# Reshaping a nanobody against an Aeromonas regulator

The target is an ANR family transcriptional regulator from Aeromonas.

Target sequence: MSIQNIKFNGERPNGYQALASRAAEFERQGLYTQASDMWAVAHTAAKNSQNKHWAQCRIDYCVMALQRNWKVAA

Starting nanobody, numbered sequentially along the chain: DVQLVESGGGLVQPGGSLRLSCAASGFTIYAAIMGWFRQAPGKEREFIGTISVRGGSTWYAVSEKGRFTISRDNSKNTLYLQMNSLRPEDTAVYYCARDRPGSPDPEFDYWGQGTLVTVSS

Here is the predicted structure of the unmutated complex.
Amino acid sequence: MSIQNIKFNGERPNGYQALASRAAEFERQGLYTQASDMWAVAHTAAKNSQNKHWAQCRIDYCVMALQRNWKVAA
Amino acid sequence: DVQLVESGGGLVQPGGSLRLSCAASGFTIYAAIMGWFRQAPGKEREFIGTISVRGGSTWYAVSEKGRFTISRDNSKNTLYLQMNSLRPEDTAVYYCARDRPGSPDPEFDYWGQGTLVTVSS
């Protein structure tokens, strides 16, 4: 999925919060490849160390979910 | 089903050390982002730090850097908080918590009951 396909609703498409919100949506759907890619872009956009760390934690979570073939909905 | 039980709190002298435990059941702690929090009397609940999944990077609130270490033992499904150089202002009830996936901000959906740490001479 291309990041350029993200619709922003009055927010900048490259802002951390908008990217993190979209990444979280992919996570909830079990779309962990798309979620990981979006969190990686959020990581780059993050301006403080707390957000950068959190985005990295989410990337790691999504990668683990893909490697373990976790179910999307339990 | 999901349950977190903190233990290891108690009375300790200033400058002392204490290790808190958080026993998890109902999920595999290795596969969850976990956090430690505390609440001192008359104060809001304060974030201490997190540990990521797997063998997981840690992040600490700036004020706690260097004194506290988060770790886990996957064979015991248990999270730890090692606290060194304790001060009276570290007196608080300490909580562990599990991350709620699918939120853009850190959110924690399961909490333990807490364990009291008192630092006093």

Every structure and outcome here comes from computation, and none from experiment.

## 1. T50A+W59V

The starting nanobody has no reliable placement on the target, so its CDR2 residues T50 and W59 have no known partners. What does T50A+W59V do to binding?

It impairs predicted binding. Both side chains shrink and lose a hydrogen-bonding group, but the placement stays too uncertain to show whether that is why.

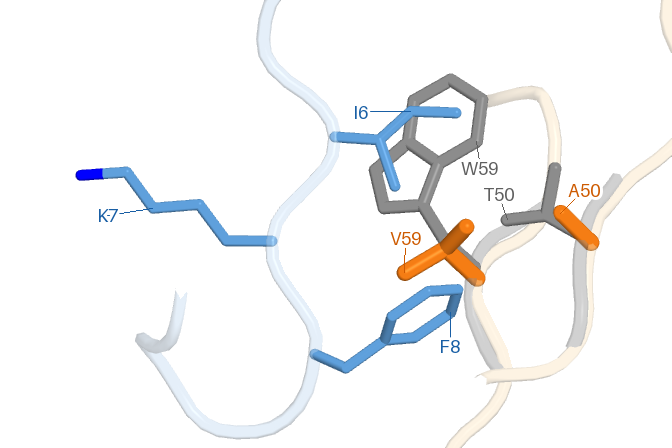
T50A+W59V near target I6, K7 and F8, with the old binder laid onto the new pose, old side chains gray, new ones orange and target residues blue. These views use one predicted model apiece and draw its polar contacts as dashes; the text follows the consensus of the predictions, so the two can differ.

## 2. G102F

In CDR3, G102F puts an aromatic ring where there is no side chain. Does it damage binding?

It does; modelled binding suffers. No trustworthy pose emerges, though the loop may need glycine's flexibility.

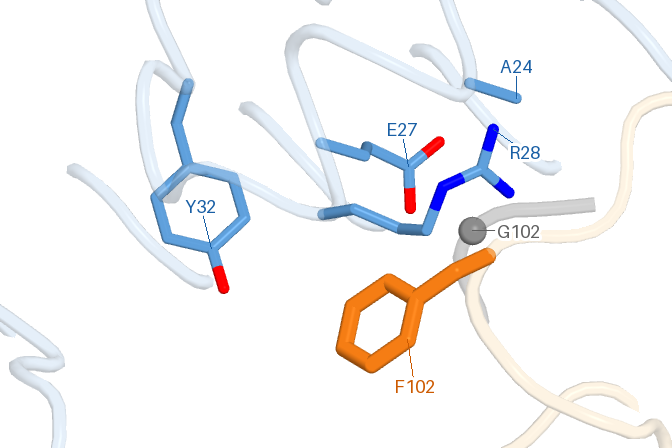
G102F beside target A24, E27, R28 and Y32.

## 3. G102E

Suppose the same glycine becomes a negatively charged glutamate. Does that compromise binding?

Yes, in the prediction it does. Contacts remain unknown, but with both greasy and charged replacements losing, size or backbone freedom may be the issue.

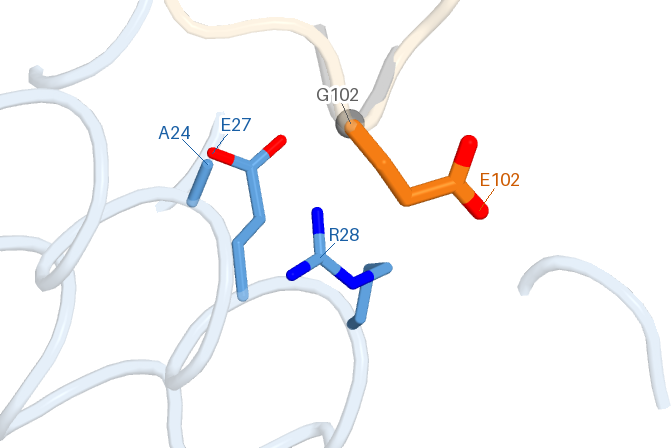
G102E beside target A24, E27 and R28.

## 4. W59I+G102Y

This pair removes an aromatic side chain from CDR2 and adds one to CDR3. Does it undermine the working design?

Yes, predicted binding weakens. Without a dependable pose, either swap could be responsible.

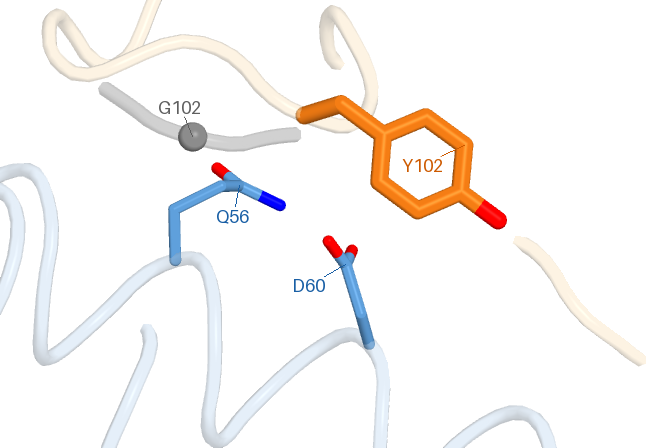
G102Y near target Q56 and D60, with the old binder laid onto the new pose.

## 5. I33T+S103T

Threonine makes CDR1 position 33 more polar and adds a methyl group at CDR3 position 103. How would you rate the pair?

Neutral, most likely: computed binding is about the same. The placement is still unsettled, and neither swap is kept.

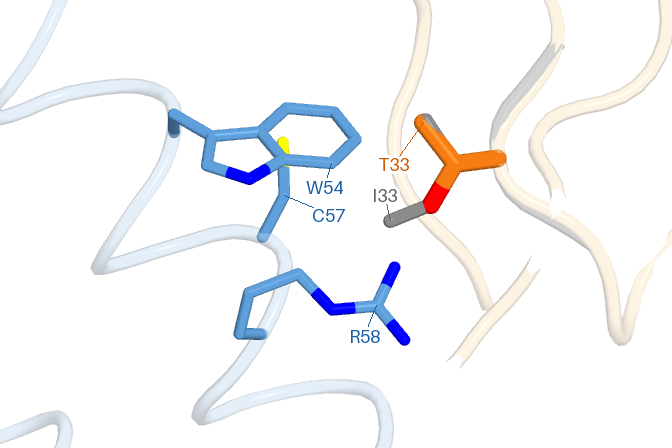
I33T near target W54, C57 and R58, with the old binder laid onto the new pose.

## 6. V53F+P104Y

Aromatic rings replace a CDR2 valine and a CDR3 proline. Can this variant out-bind the working design?

No, it is predicted to fall short. Added bulk or the loss of proline's rigidity could matter, but there are no reliable contacts to consult.

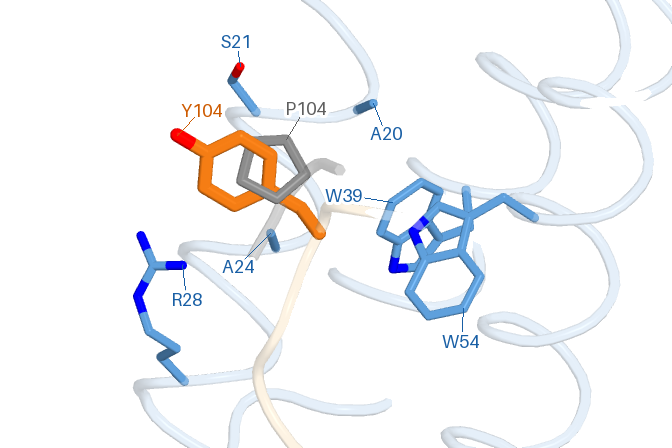
P104Y among target A20, S21, A24, W39 and W54.

## 7. S52K+T58A

Within CDR2, a small serine becomes a long, positive lysine, and a threonine is trimmed to alanine. What happens to binding?

It is expected to weaken, for reasons the uncertain pose leaves open.

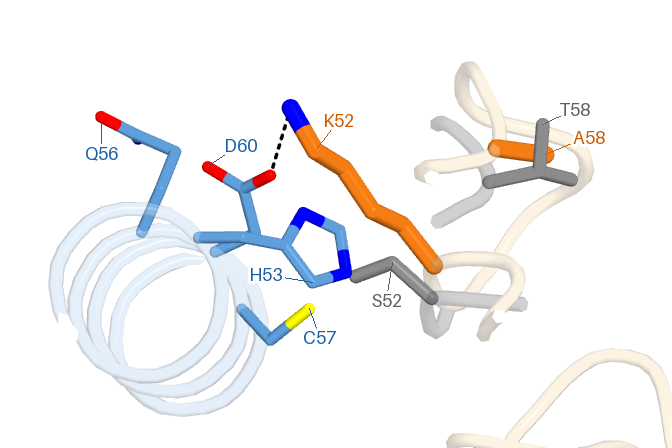
S52K+T58A near target H53, Q56, C57 and D60.

## 8. Y30F+D99T

CDR1 loses a hydroxyl and CDR3 loses a negative charge. Does this damage binding?

It does; predicted binding drops, again with no dependable contacts to explain it. The starting nanobody remains the working design.

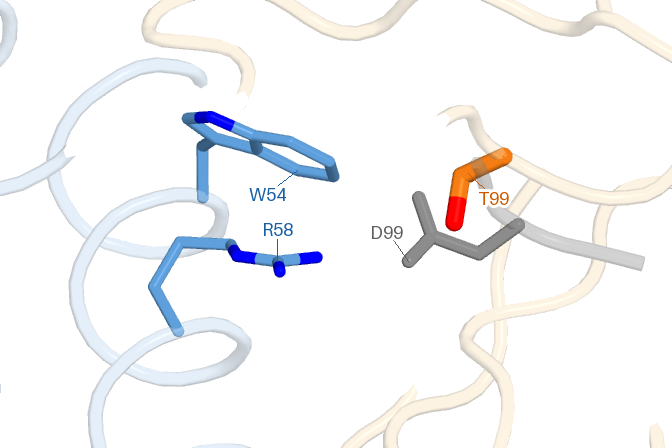
D99T beside target W54 and R58.

## 9. D99A

Now the same CDR3 aspartate, its partners unknown, is cut back to alanine alone. Does that compromise binding?

No, it is a predicted improvement, and D99A enters the working design. The nanobody now takes a credible pose, with its A99 against target W54. A small nonpolar group probably suits that ring better than a carboxylate, which is costly to bury.

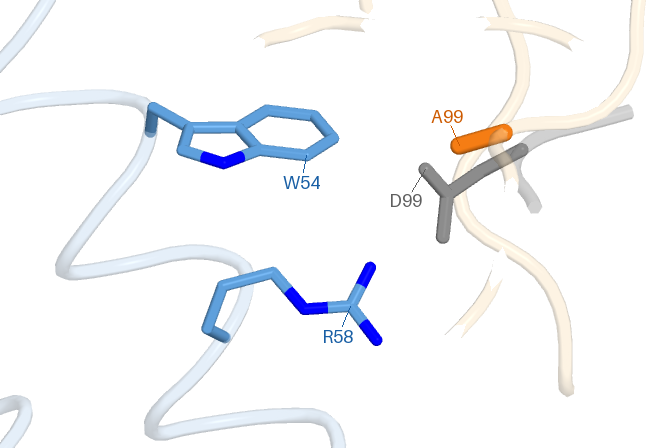
D99A beside target W54 and R58.

## 10. S52N+D105E

In CDR2, S52 hydrogen-bonds to target D60, while CDR3's D105 only grazes target Q17 and W54. Does lengthening both undermine the working design?

No, predicted binding improves, and both swaps carry forward. N52 keeps the bond to target D60 and also rests against target C57, while E105 stays peripheral. The added packing may explain the gain, though neither swap is tested alone.

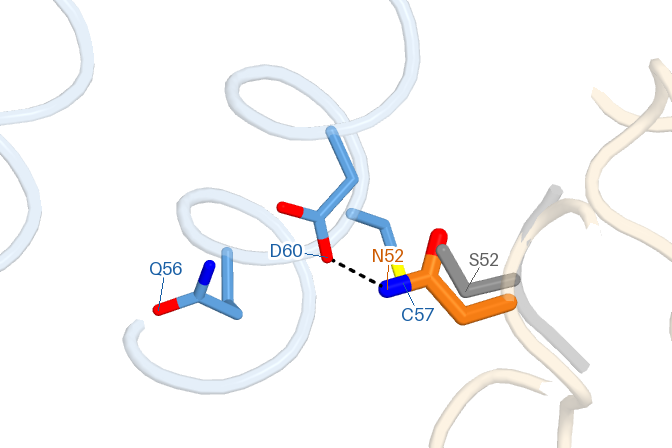
S52N beside target Q56, C57 and D60.

## 11. V53W+S103I

CDR2's V53 nestles against target D60, Y61 and M64, and CDR3's S103 has a backbone hydrogen bond with target W54. How would you rate enlarging both?

Very harmful, most likely: modelled binding falls sharply, and the nanobody can no longer be placed reliably. Tryptophan may overfill the valine's space, although isoleucine could also disturb CDR3.

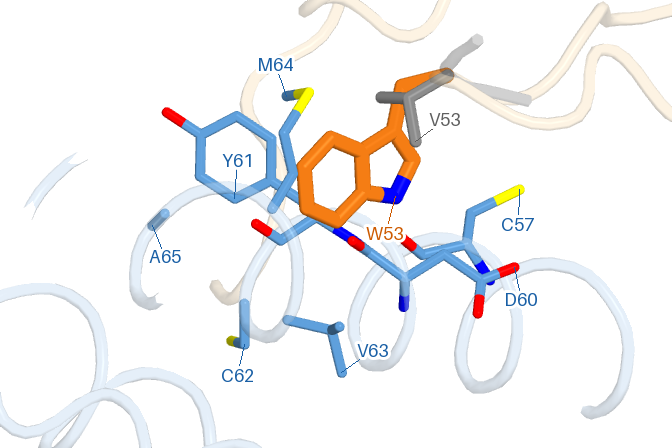
V53W near target D60, Y61 and M64, with the variant laid onto the earlier design's pose.

## 12. I33V+S103T

CDR1's I33 lies against target C57 and R58, and binder S103 has its backbone bond with target W54. Can I33V+S103T out-bind the working design?

Yes, by a wide predicted margin, and both swaps are kept. V33 sits against target W54 and C57, and T103 preserves the backbone bond. Binder P104 leaves target A24 and gains backbone hydrogen bonds with target Y16 and W54. Together, these small changes seem to seat CDR3 better.

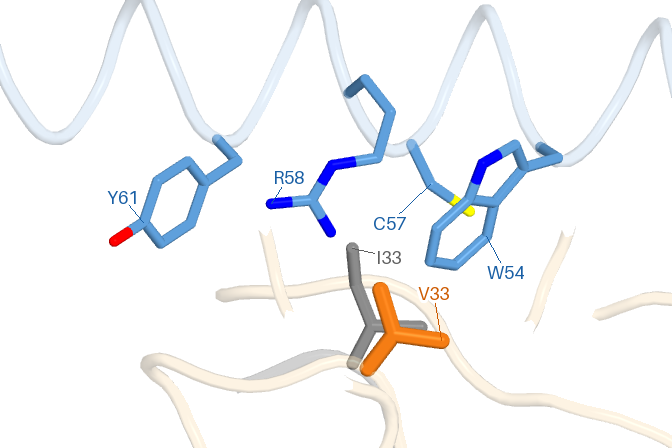
I33V among target W54, C57, R58 and Y61.

## 13. W59L+P101Y

CDR2's W59 covers target S49, Q50 and H53 and hydrogen-bonds to that serine, while CDR3's P101 leans on target Y61. What does replacing both do?

It impairs computed binding. L59 loses target S49, and binder T50 loses its hydrogen bond to target H53. Y101 touches target Y61 and V72, and binder S57 gains a backbone bond with target H53, but apparently these do not compensate.

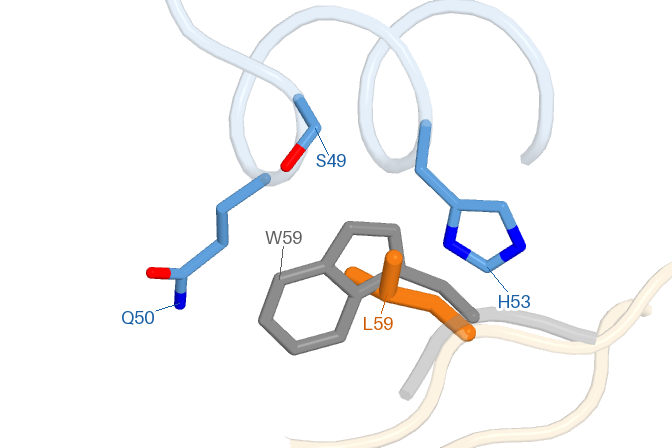
W59L beside target S49, Q50 and H53.

## 14. V53A+T58Q

In CDR2, V53 contacts target D60, Y61 and M64, whereas T58 merely brushes target H53. Does V53A+T58Q damage binding?

It does; predicted binding suffers. A53 scarcely reaches target M64, Q58 remains marginal, and binder P104 loses its backbone bond with target W54. Lost hydrophobic packing at binder position 53 seems the likelier cause.

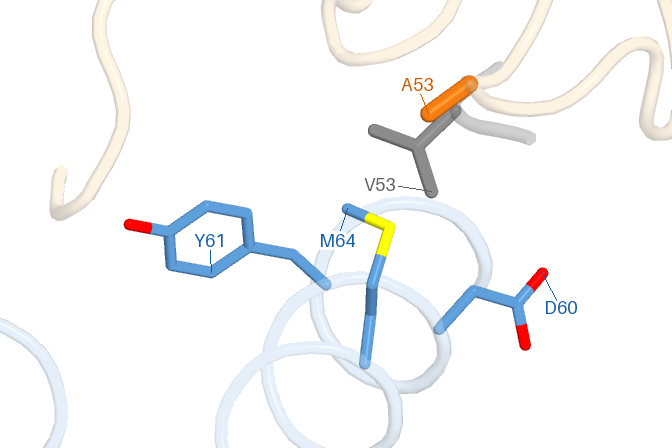
V53A beside target D60, Y61 and M64.

## 15. W59L+G102D

Binder W59 lies across target S49, Q50 and H53, and binder G102 makes backbone hydrogen bonds with target E27 and R28. Does this pair of swaps compromise binding?

Yes, the predicted loss is large. L59 keeps the packing but not the hydrogen bond to target S49. D102 still touches both of glycine's partners, but loses the backbone bonds and brings a negative charge close to target E27. Binder P101 also leaves target Y61, and binder P104 loses its bond with target W54. Repulsion plausibly adds to the cost of losing glycine and tryptophan.

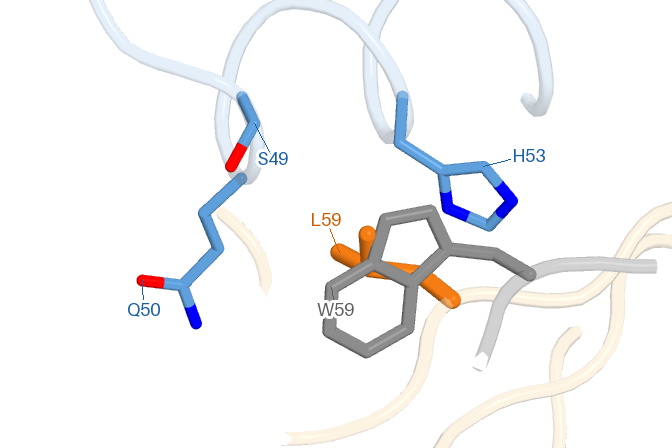
W59L near target S49, Q50 and H53.

## 16. V33I+V53A

Binder V33 meets target W54 and C57, and binder V53 meets target D60, Y61 and M64. Does growing one and shrinking the other undermine the working design?

Yes, modelled binding is far weaker, and the pose becomes unreliable. The drop exceeds that of V53A+T58Q, which suggests, without isolating it, that valine matters at binder position 33.

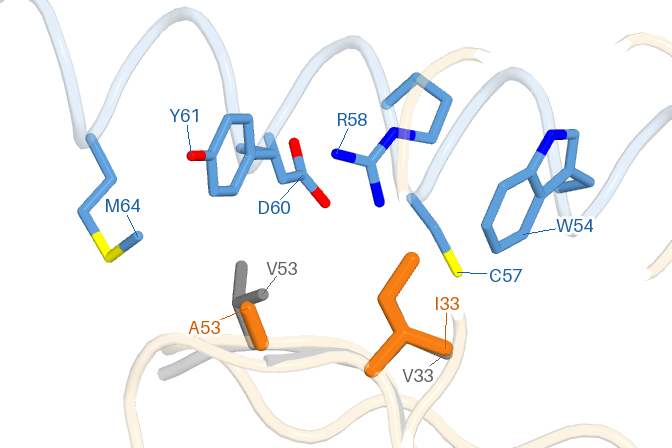
V33I+V53A near target W54, C57, Y61 and M64, with the variant laid onto the earlier design's pose.

## 17. G102N+E105M

In CDR3, G102 has its backbone bonds with target E27 and R28, while E105 skims target Y16, Q17, N51 and W54. How would you rate these uncharged replacements?

Harmful, most likely, as predicted binding declines. N102 presses against both of glycine's partners but keeps only the bond with target R28, and binder P101 loses target Y61. M105 stays peripheral. Even a neutral side chain at position 102 may displace the loop.

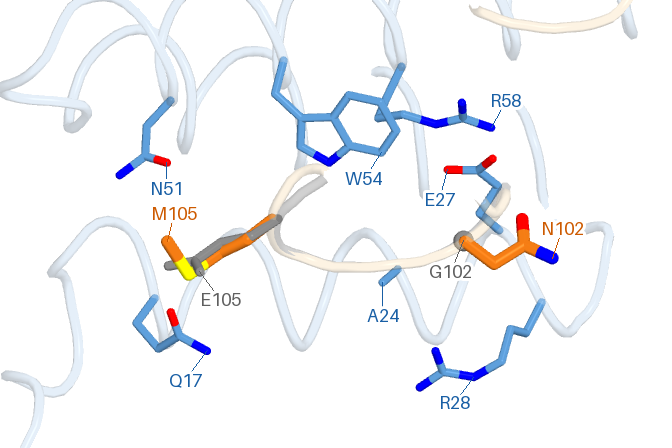
G102N+E105M near target Q17, E27, R28, N51 and W54.

## 18. A99V

CDR3's A99 rests on target W54, and valine offers more hydrophobic surface. Can A99V out-bind the working design?

No, it is predicted to fall far short. V99 still touches target W54, but binder V33 no longer does. Binder W59 loses its bond to target S49, and binder P104 trades its bond with target Y16 for contact with target A24. The branched side chain probably wedges the interface out of alignment, which would also fit the loss with threonine in Y30F+D99T.

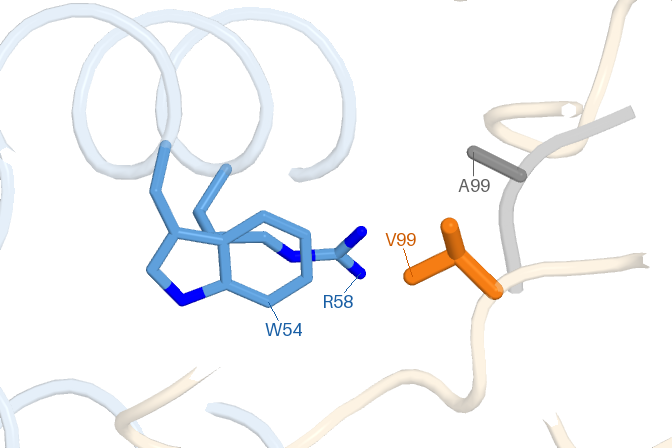
A99V beside target W54 and R58.

## What this target wants from a binder

The best design is variant 12, which carries I33V+S52N+D99A+S103T+D105E. It is predicted to bind far better than the start, with moderate confidence in the modelled interface.

Final sequence: DVQLVESGGGLVQPGGSLRLSCAASGFTIYAAVMGWFRQAPGKEREFIGTINVRGGSTWYAVSEKGRFTISRDNSKNTLYLQMNSLRPEDTAVYYCARARPGTPEPEFDYWGQGTLVTVSS

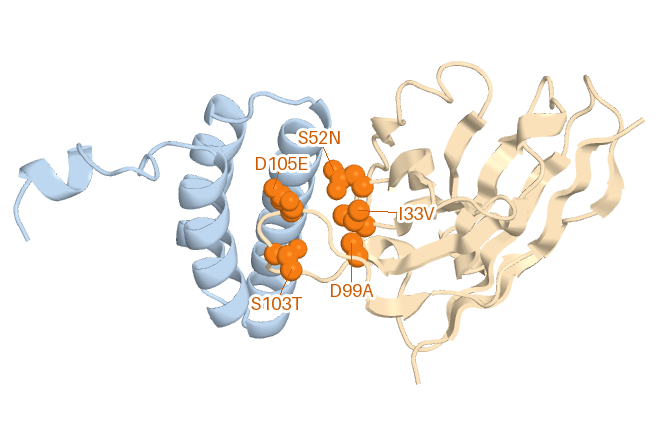
The final complex, with the target pale blue, the binder pale orange and side chains that differ from the start as orange spheres.

The predictions favor a close fit of compact residues around target W54. Alanine at binder position 99 has the clearest support, while binder V33 and T103 are supported as a pair. In CDR3, G102, T103 and P104 supply backbone hydrogen bonds, and P101 and P106 lie against target Y61 and W54 respectively.

In CDR2, they favor a medium hydrophobic residue, V53, against target Y61 and M64, a short polar N52 bonding to target D60, and W59, which both covers and hydrogen-bonds to target S49. Binder T50 and R54 add hydrogen bonds to target H53 and Q67 respectively.

They argue against charge or branching at binder position 99 and against every side chain tried at 102, where an acid also risks repelling target E27. On the evidence of paired swaps only, they also discourage resizing binder V53 or giving up binder W59.